Engineer: Charged groups are costly to bury without partners, while nonpolar ones prefer to be covered. This site on a YlxR domain-containing protein from Christensenella mixes both, setting arginines and lysines beside valines and methionines.

The target sequence is MTRIRRKTNKKVVGLNKKQPVRMCVACRAGKPKRELVRLVRTKEGMLSVDETGKAQGRGAYVCADEACIEKAKKIFPKVMRCEMDETIYEKLMRIACRHGK

The starting design, an 81-residue minibinder, is SINEIADFIKSLEPEIKNLGYDDKEDKIAERVQERFNVDMVVLPPEGDAMVFRLRMKDGSIYLIKMIGIENISIFKVGEEQ

Co-folded model of the target and the binder:
């Protein structure tokens, strides 16, 4: 039986370390970036949900989970100096719904 | 050592200067973990600072705060057994 599962070949450089990890601002759990939702503060000082991961600006991350999103409403003013308006909150909750949590 | 890690981070400036914020954080953590075989996690920012938690092989834990490549502060914050 061959070890087809983990082609050590491609894990040498990028995977002798962990995948890029961020900490959810709400629950403080460390997770791979792709398991989290990125919120970005643009240089205009506006908060935006960055579904692409490529938006310019300072990023903060939150679990796609109703409880964490609720807590993030209080935390983002402290961390990002940006308010989370209802449009952003609604978008986050929609994303959480798509993750089946 | 911690001083070696700080110097190494400063040496990354050419690699990171053209990257966006998140990509800078990812590159720094990636390169430090590779070079020193340590565990490094990007934490939420503090004001304008990038913040990382570093766990050394000996179990010591440090907090690294950076405002640009020239302003790196490192604090020992604990140990794990």

Analyst: All structures and outcomes here are computed predictions, with none measured by experiment. Each variant carries mutations in the binder and is compared with the incumbent, the best design so far, from which it is made.

Engineer: Is p.Asp22Trp + p.Glu30Tyr + p.Asp48Thr a predicted gain, loss or neutral change for binding?

Analyst: A predicted loss. In the starting design, binder Asp22 in helix 2 forms a salt bridge with target Arg38, a hydrogen bond to target Tyr61 and a backbone hydrogen bond to target Arg22. Binder Glu30 rests against target Lys17, and binder Asp48 has a backbone hydrogen bond to target Arg58. The variant cannot be placed reliably. Trading a small, well-connected acid for tryptophan is a plausible cause, though the mutations are not separated.

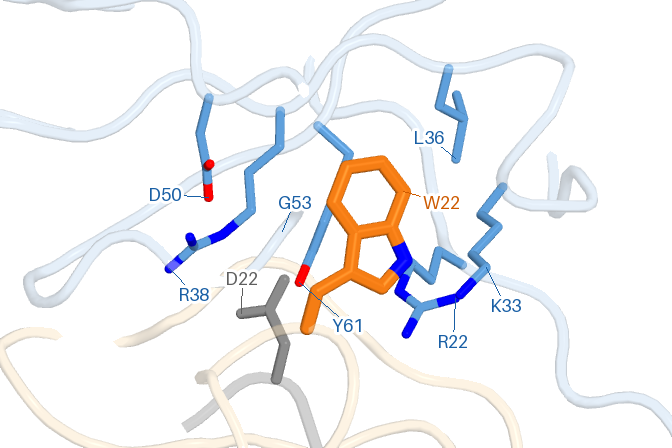
Close-up of p.Asp22Trp, with the old side chain gray, the new one orange, and target residues including Arg22, Arg38 and Tyr61 blue. The close-ups each come from a single predicted structure, whose polar contacts are dashed; the text counts only contacts that most of the models share.

Engineer: Is p.Asp22Glu + p.Glu25Gln + p.Glu30Leu predicted to be the better binder?

Analyst: No, it is predicted comparable, so the incumbent stays. Binder Glu22 keeps the aspartate's partners and adds a salt bridge to target Arg22 and a hydrogen bond to the backbone of target Gly59. Binder Gln25 replaces a salt bridge to target Arg22 with a hydrogen bond, and binder Leu30 lies against target Lys18, Gln19 and Pro20. The pose shifts, drawing binder Val41 in but costing contacts at binder Pro44, Pro45 and Asp48, so the changes may cancel.

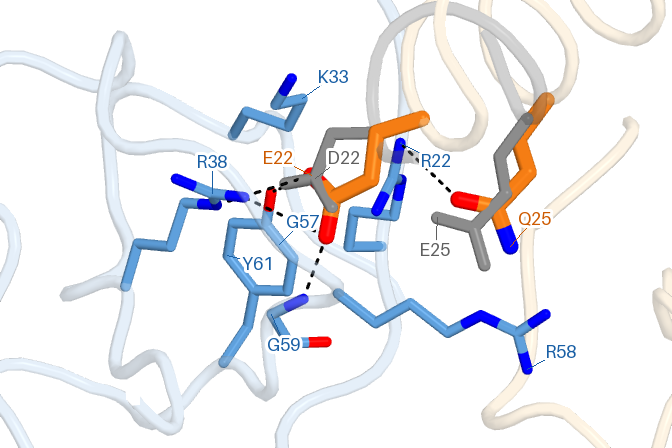
The mutations p.Asp22Glu + p.Glu25Gln with target Arg22, Arg38, Gly59 and Tyr61.

Engineer: Is p.Val41Ile expected to lose affinity?

Analyst: No, predicted affinity is preserved, and the incumbent is unchanged. Binder Val41 in strand 1 only grazes target Val21. Isoleucine also brushes target Met23, apparently too lightly to matter.

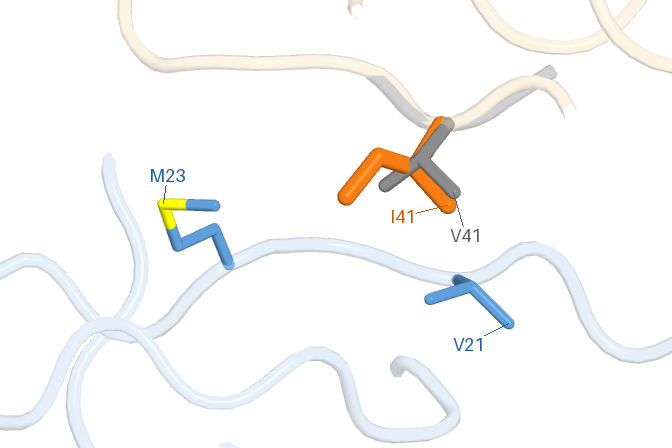
The mutation p.Val41Ile beside target Val21 and Met23.

Engineer: How does p.Glu25Pro stack up against the incumbent?

Analyst: Behind it on predicted binding. The acid that pairs with target Arg22 is gone, and no dependable pose emerges. Proline also lacks the backbone amide hydrogen that a helix uses, so it may distort helix 2.

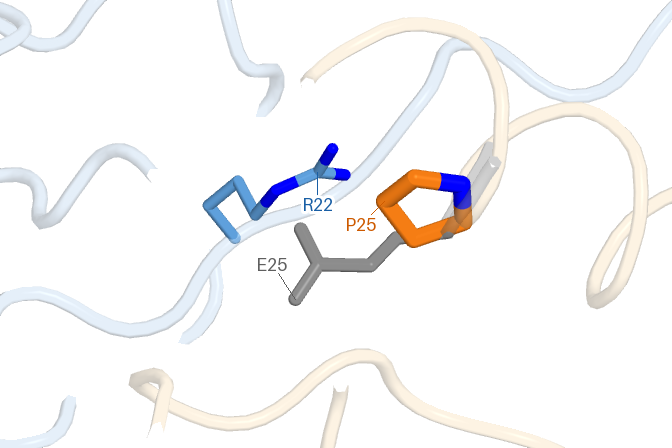
The mutation p.Glu25Pro beside target Arg22.

Engineer: What happens when the binder carries p.Asp22Leu?

Analyst: Predicted binding deteriorates, and the binder's placement becomes uncertain. Leucine branches like aspartate, but its side chain can neither pair with target Arg38 nor hydrogen-bond to target Tyr61. This lone mutation suggests that the polar network matters.

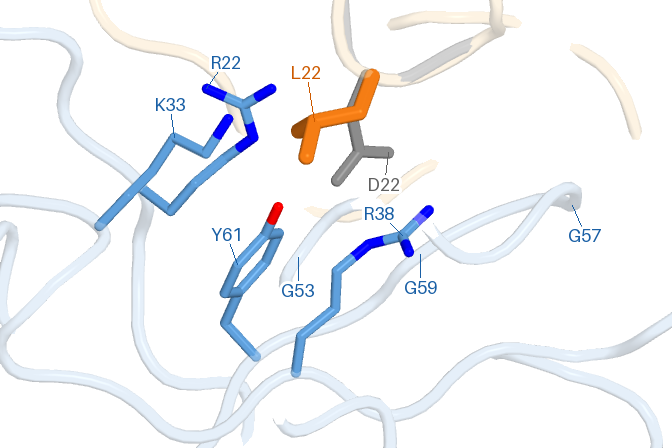
The p.Asp22Leu variant laid onto the earlier pose, with target Arg22, Arg38 and Tyr61.

Engineer: Label p.Glu25Gln alone as gain, loss or neutral.

Analyst: A predicted gain, making it the incumbent. In place of the salt bridge, binder Gln25 hydrogen-bonds to target Arg22 and lies against it. The pose shifts: binder Asp22 adds packing with target Arg22 and a hydrogen bond to the backbone of target Gly59, and binder Gln33 meets target Lys18. Binder Pro44, Pro45 and Asp48 lose contacts. The benefit may come from reseating helix 2 as much as from the amide itself.

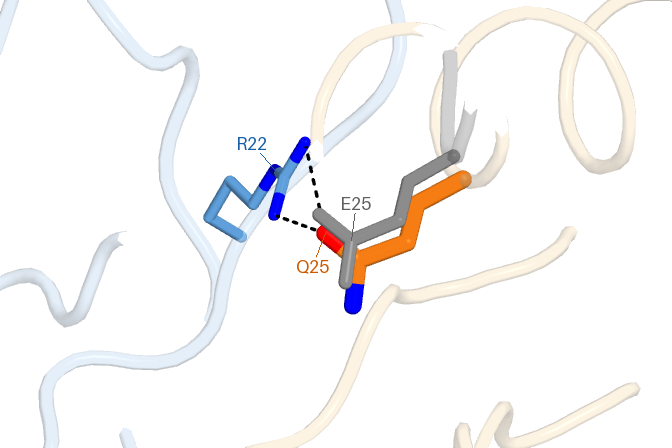
The mutation p.Glu25Gln beside target Arg22.

Engineer: Is p.Asp22Tyr + p.Val38Ile + p.Gly47Trp predicted to bind better?

Analyst: No, it is predicted far worse, without a trustworthy pose. Tyrosine removes the charge facing target Arg38. Binder loop residues Val38 and Gly47 make backbone hydrogen bonds to target Lys18 and Arg58 respectively, which larger side chains could disturb. Any of these may contribute.

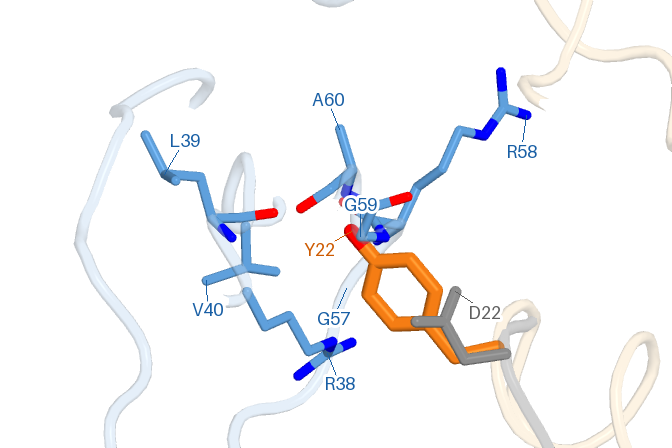
The mutation p.Asp22Tyr, overlaid on the earlier pose, with target Arg38, Arg58 and Gly59.

Engineer: Does p.Tyr21Phe + p.Asp48Leu lose predicted affinity?

Analyst: Yes, predicted affinity is lost. Binder Phe21 in helix 2 sits against target Arg58 as tyrosine does, and binder position 48 only skims that arginine either way. Binder Asp22 loses its packing with target Arg22. Removing a hydroxyl and a negative charge near an arginine may hurt, but the contacts explain little.

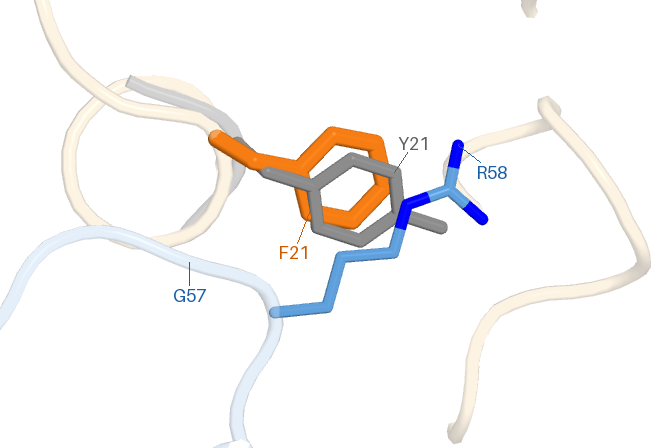
The mutation p.Tyr21Phe with target Gly57 and Arg58.

Engineer: Where does p.Asp22Glu + p.Asp26Met + p.Leu43Ile stand against the incumbent?

Analyst: Far behind it in the predictions, with no reliable placement. Binder Asp26 in helix 2 forms salt bridges with target Arg22 and Lys33, which methionine cannot replace, and binder Leu43 contacts target Met23. Since binder Glu22 is tolerated in an earlier combination, suspicion falls on losing Asp26, though that mutation is not isolated.

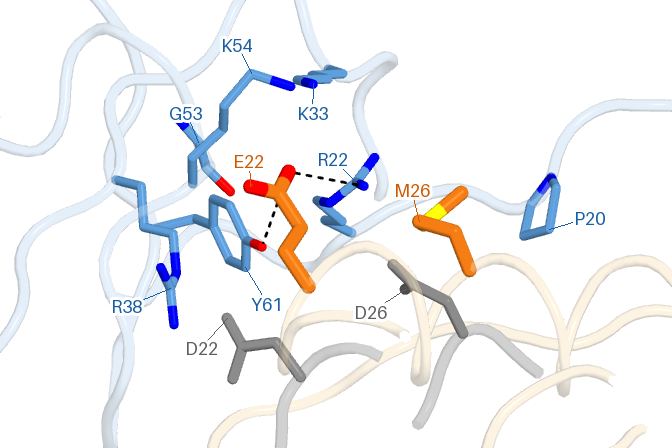
The mutations p.Asp22Glu + p.Asp26Met with target Arg22, Lys33 and Arg38.

Engineer: What happens with p.Tyr21Phe + p.Gln25Ile + p.Glu34Lys?

Analyst: Binding is predicted to deteriorate. Binder Ile25 gives up the hydrogen bond to target Arg22 and hardly reaches it. Binder Phe21 still meets target Arg58, and binder position 34 has no steady partner before or after. Binder Asp22 gains a salt bridge to target Arg22, but it and binder Gln33 lose the contacts that arrive with Gln25, suggesting a less favorable seating of the helix.

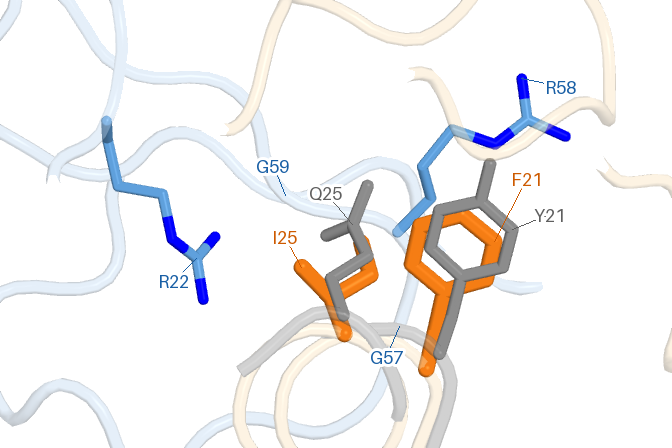
The mutations p.Tyr21Phe + p.Gln25Ile with target Arg22 and Arg58.

Engineer: Gain, loss or neutral for p.Glu34Asp + p.Met40Leu + p.Val42Ile + p.Pro45Ile?

Analyst: A predicted gain, and all four carry forward. In the binder's loop, Ile45 settles against target Arg58, which proline only brushes in the previous incumbent. Binder Ile42, like valine, makes backbone-to-backbone hydrogen bonds with target Val21 and Met23 and leans on target Arg22. Binder positions 34 and 40 remain peripheral, while Gln25 loses its packing with target Arg22. The new loop contact is a plausible contributor, but no single mutation can take the credit.

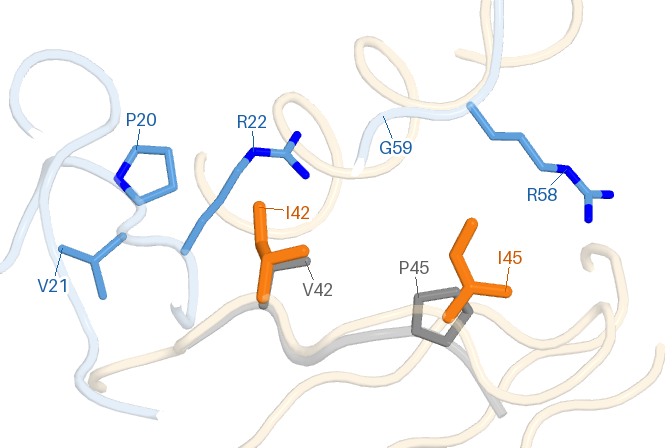
The mutations p.Val42Ile + p.Pro45Ile with target Val21, Arg22 and Arg58.

Engineer: Is p.Gly20Asp + p.Tyr21Trp predicted to be the better binder here?

Analyst: Yes, predicted better, and it becomes the incumbent. Binder Gly20, in a loop, has no lasting contact, whereas aspartate rests on target Gln56 and hydrogen-bonds to the backbone of target Gly57. Binder Trp21 keeps the contact with target Arg58, offering a broader ring of the kind arginine favors. Either or both may help.

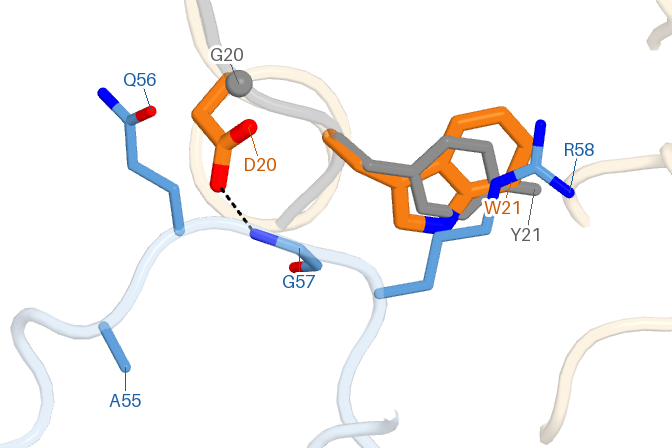
The mutations p.Gly20Asp + p.Tyr21Trp with target Gln56, Gly57 and Arg58.

Engineer: Is p.Asp22Gln + p.Gln25Trp + p.Asp39Tyr expected to lose affinity?

Analyst: Yes, the predicted loss is large, and the pose is unresolved. Two salt bridges become impossible: binder Asp22 with target Arg38, and binder Asp39, in strand 1, with target Lys18. Bulky tryptophan also replaces the amide bonded to target Arg22. Poorer charge matching is a likely part of the cause.

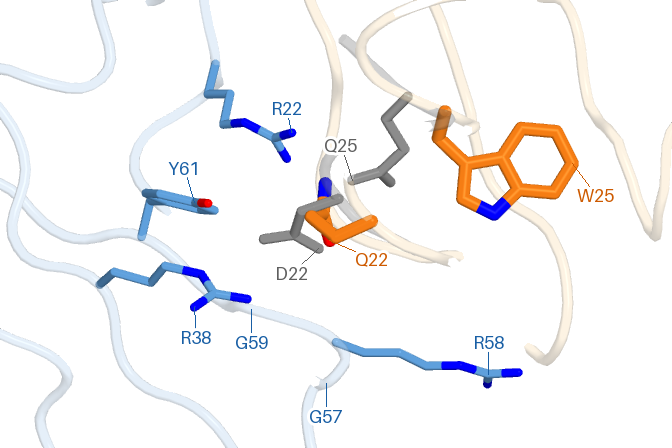
The mutations p.Asp22Gln + p.Gln25Trp, overlaid on the earlier pose, with target Arg22, Arg38 and Tyr61.

Engineer: How does p.Leu40Ala compare with the incumbent?

Analyst: Roughly level on predicted binding, so leucine stays. Binder Leu40 scarcely reaches target Val21, and alanine only grazes target Pro20 and Val21. This side chain appears to contribute little. A salt bridge between binder Asp48 and target Arg81 also disappears without evident cost.

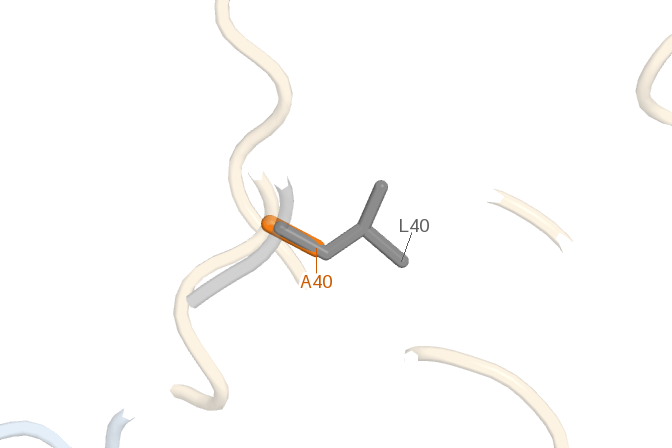
The mutation p.Leu40Ala, with no target residue near enough to draw.

Engineer: What happens when the binder carries p.Gln25Glu + p.Val41Met + p.Ile45Phe?

Analyst: Predicted binding improves, giving a new incumbent. Binder Phe45 keeps target Arg58 and extends to the nonpolar target Val79 and Met80. Binder Met41 retains target Val21 and Met23, exchanging target Arg22 for Gly30. Binder Glu25 restores the salt bridge to target Arg22. Binder Gly47 regains its backbone hydrogen bond to target Arg58, while binder Asp48 loses target Arg81. Wider nonpolar coverage may explain the gain. Glutamate is not shown to help, since the earlier single mutation favors glutamine.

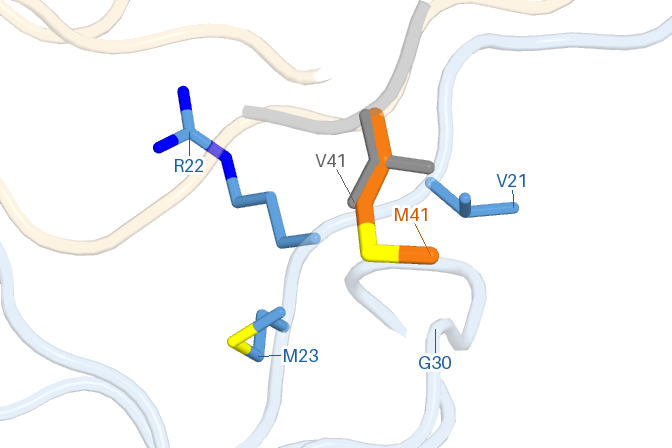
The mutation p.Val41Met with target Val21, Met23 and Gly30.

Engineer: Label p.Trp21Phe + p.Met41Ile + p.Ile42Val + p.Glu70Asp as gain, loss or neutral.

Analyst: A predicted loss. Binder positions 21, 41 and 42 keep their partners, with Ile41 adding target Arg22, and binder position 70 has no steady contact either way. Binder Asp22 loses its packing with target Arg22. Smaller side chains at 21 and 42 may bury less surface, but the contacts do not settle the cause.

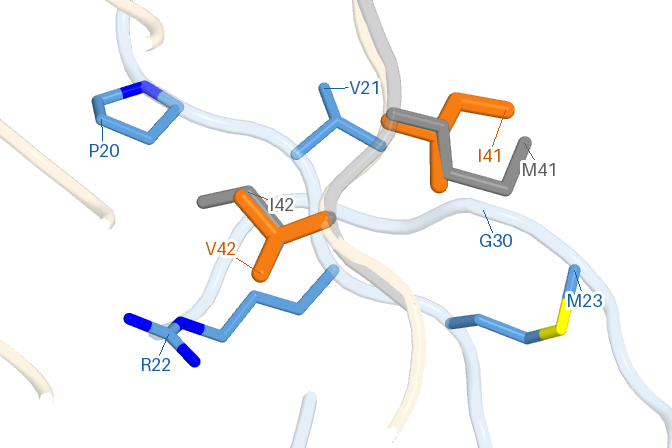
The mutations p.Met41Ile + p.Ile42Val with target Val21, Arg22, Met23 and Gly30.

Engineer: Is p.Glu30Leu predicted to bind better?

Analyst: No, it is predicted comparable and is not kept. Binder Glu30 in helix 2 touches target Pro20, while leucine spreads across target Lys18, Gln19 and Pro20. Binder Asp26 also reaches that proline, but binder Ala29, Gln33 and Pro44 lose contacts, perhaps evening things out.

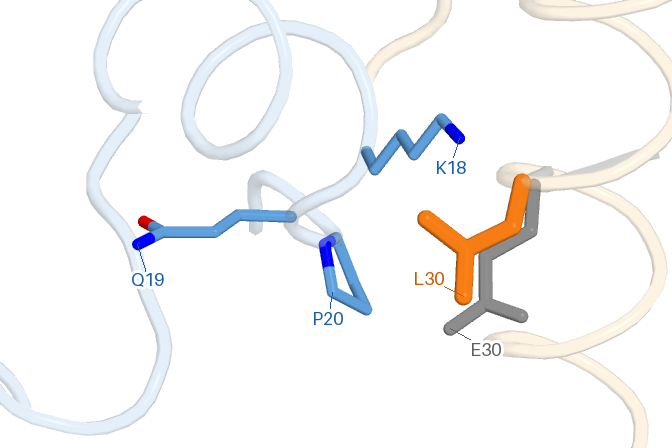
The mutation p.Glu30Leu with target Lys18, Gln19 and Pro20.

Engineer: Which design is best overall?

Analyst: The one carrying p.Gly20Asp + p.Tyr21Trp + p.Glu34Asp + p.Met40Leu + p.Val41Met + p.Val42Ile + p.Pro45Phe, with binder position 25 back at glutamate. It is predicted to bind far better than the start, and its modelled interface is confident.

Its sequence is SINEIADFIKSLEPEIKNLDWDDKEDKIAERVQDRFNVDLMILPFEGDAMVFRLRMKDGSIYLIKMIGIENISIFKVGEEQ

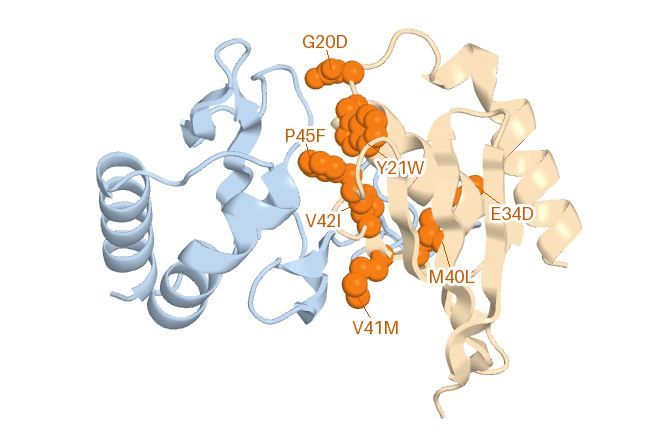
The whole final complex, with the target pale blue, the binder pale orange, and side chains that differ from the start as orange spheres.

Engineer: What does this target want from a binder?

Analyst: The predictions favor acids facing its basic residues. The clearest case is binder Asp22, linking target Arg38, Tyr61, Arg22 and Gly59. Binder Asp26 pairs with target Arg22 and Lys33, and binder Asp39 with target Lys18, though both are changed only in combinations. Binder position 25 suits glutamine or glutamate, either of which can bond to target Arg22.

Around that polar center, they favor backbone pairing of binder Ile42 with target Val21 and Met23, flanked by nonpolar binder Met41 and Leu43. They also favor large aromatics at binder positions 21 and 45 against target Arg58, and binder Asp20 beside target Gln56 and Gly57, all preferences drawn from grouped mutations.

Single mutations at binder positions 30 and 40 change little. The predictions argue against proline at binder position 25, against combinations that strip away the acids at 26 or 39, and most consistently against an uncharged side chain at 22.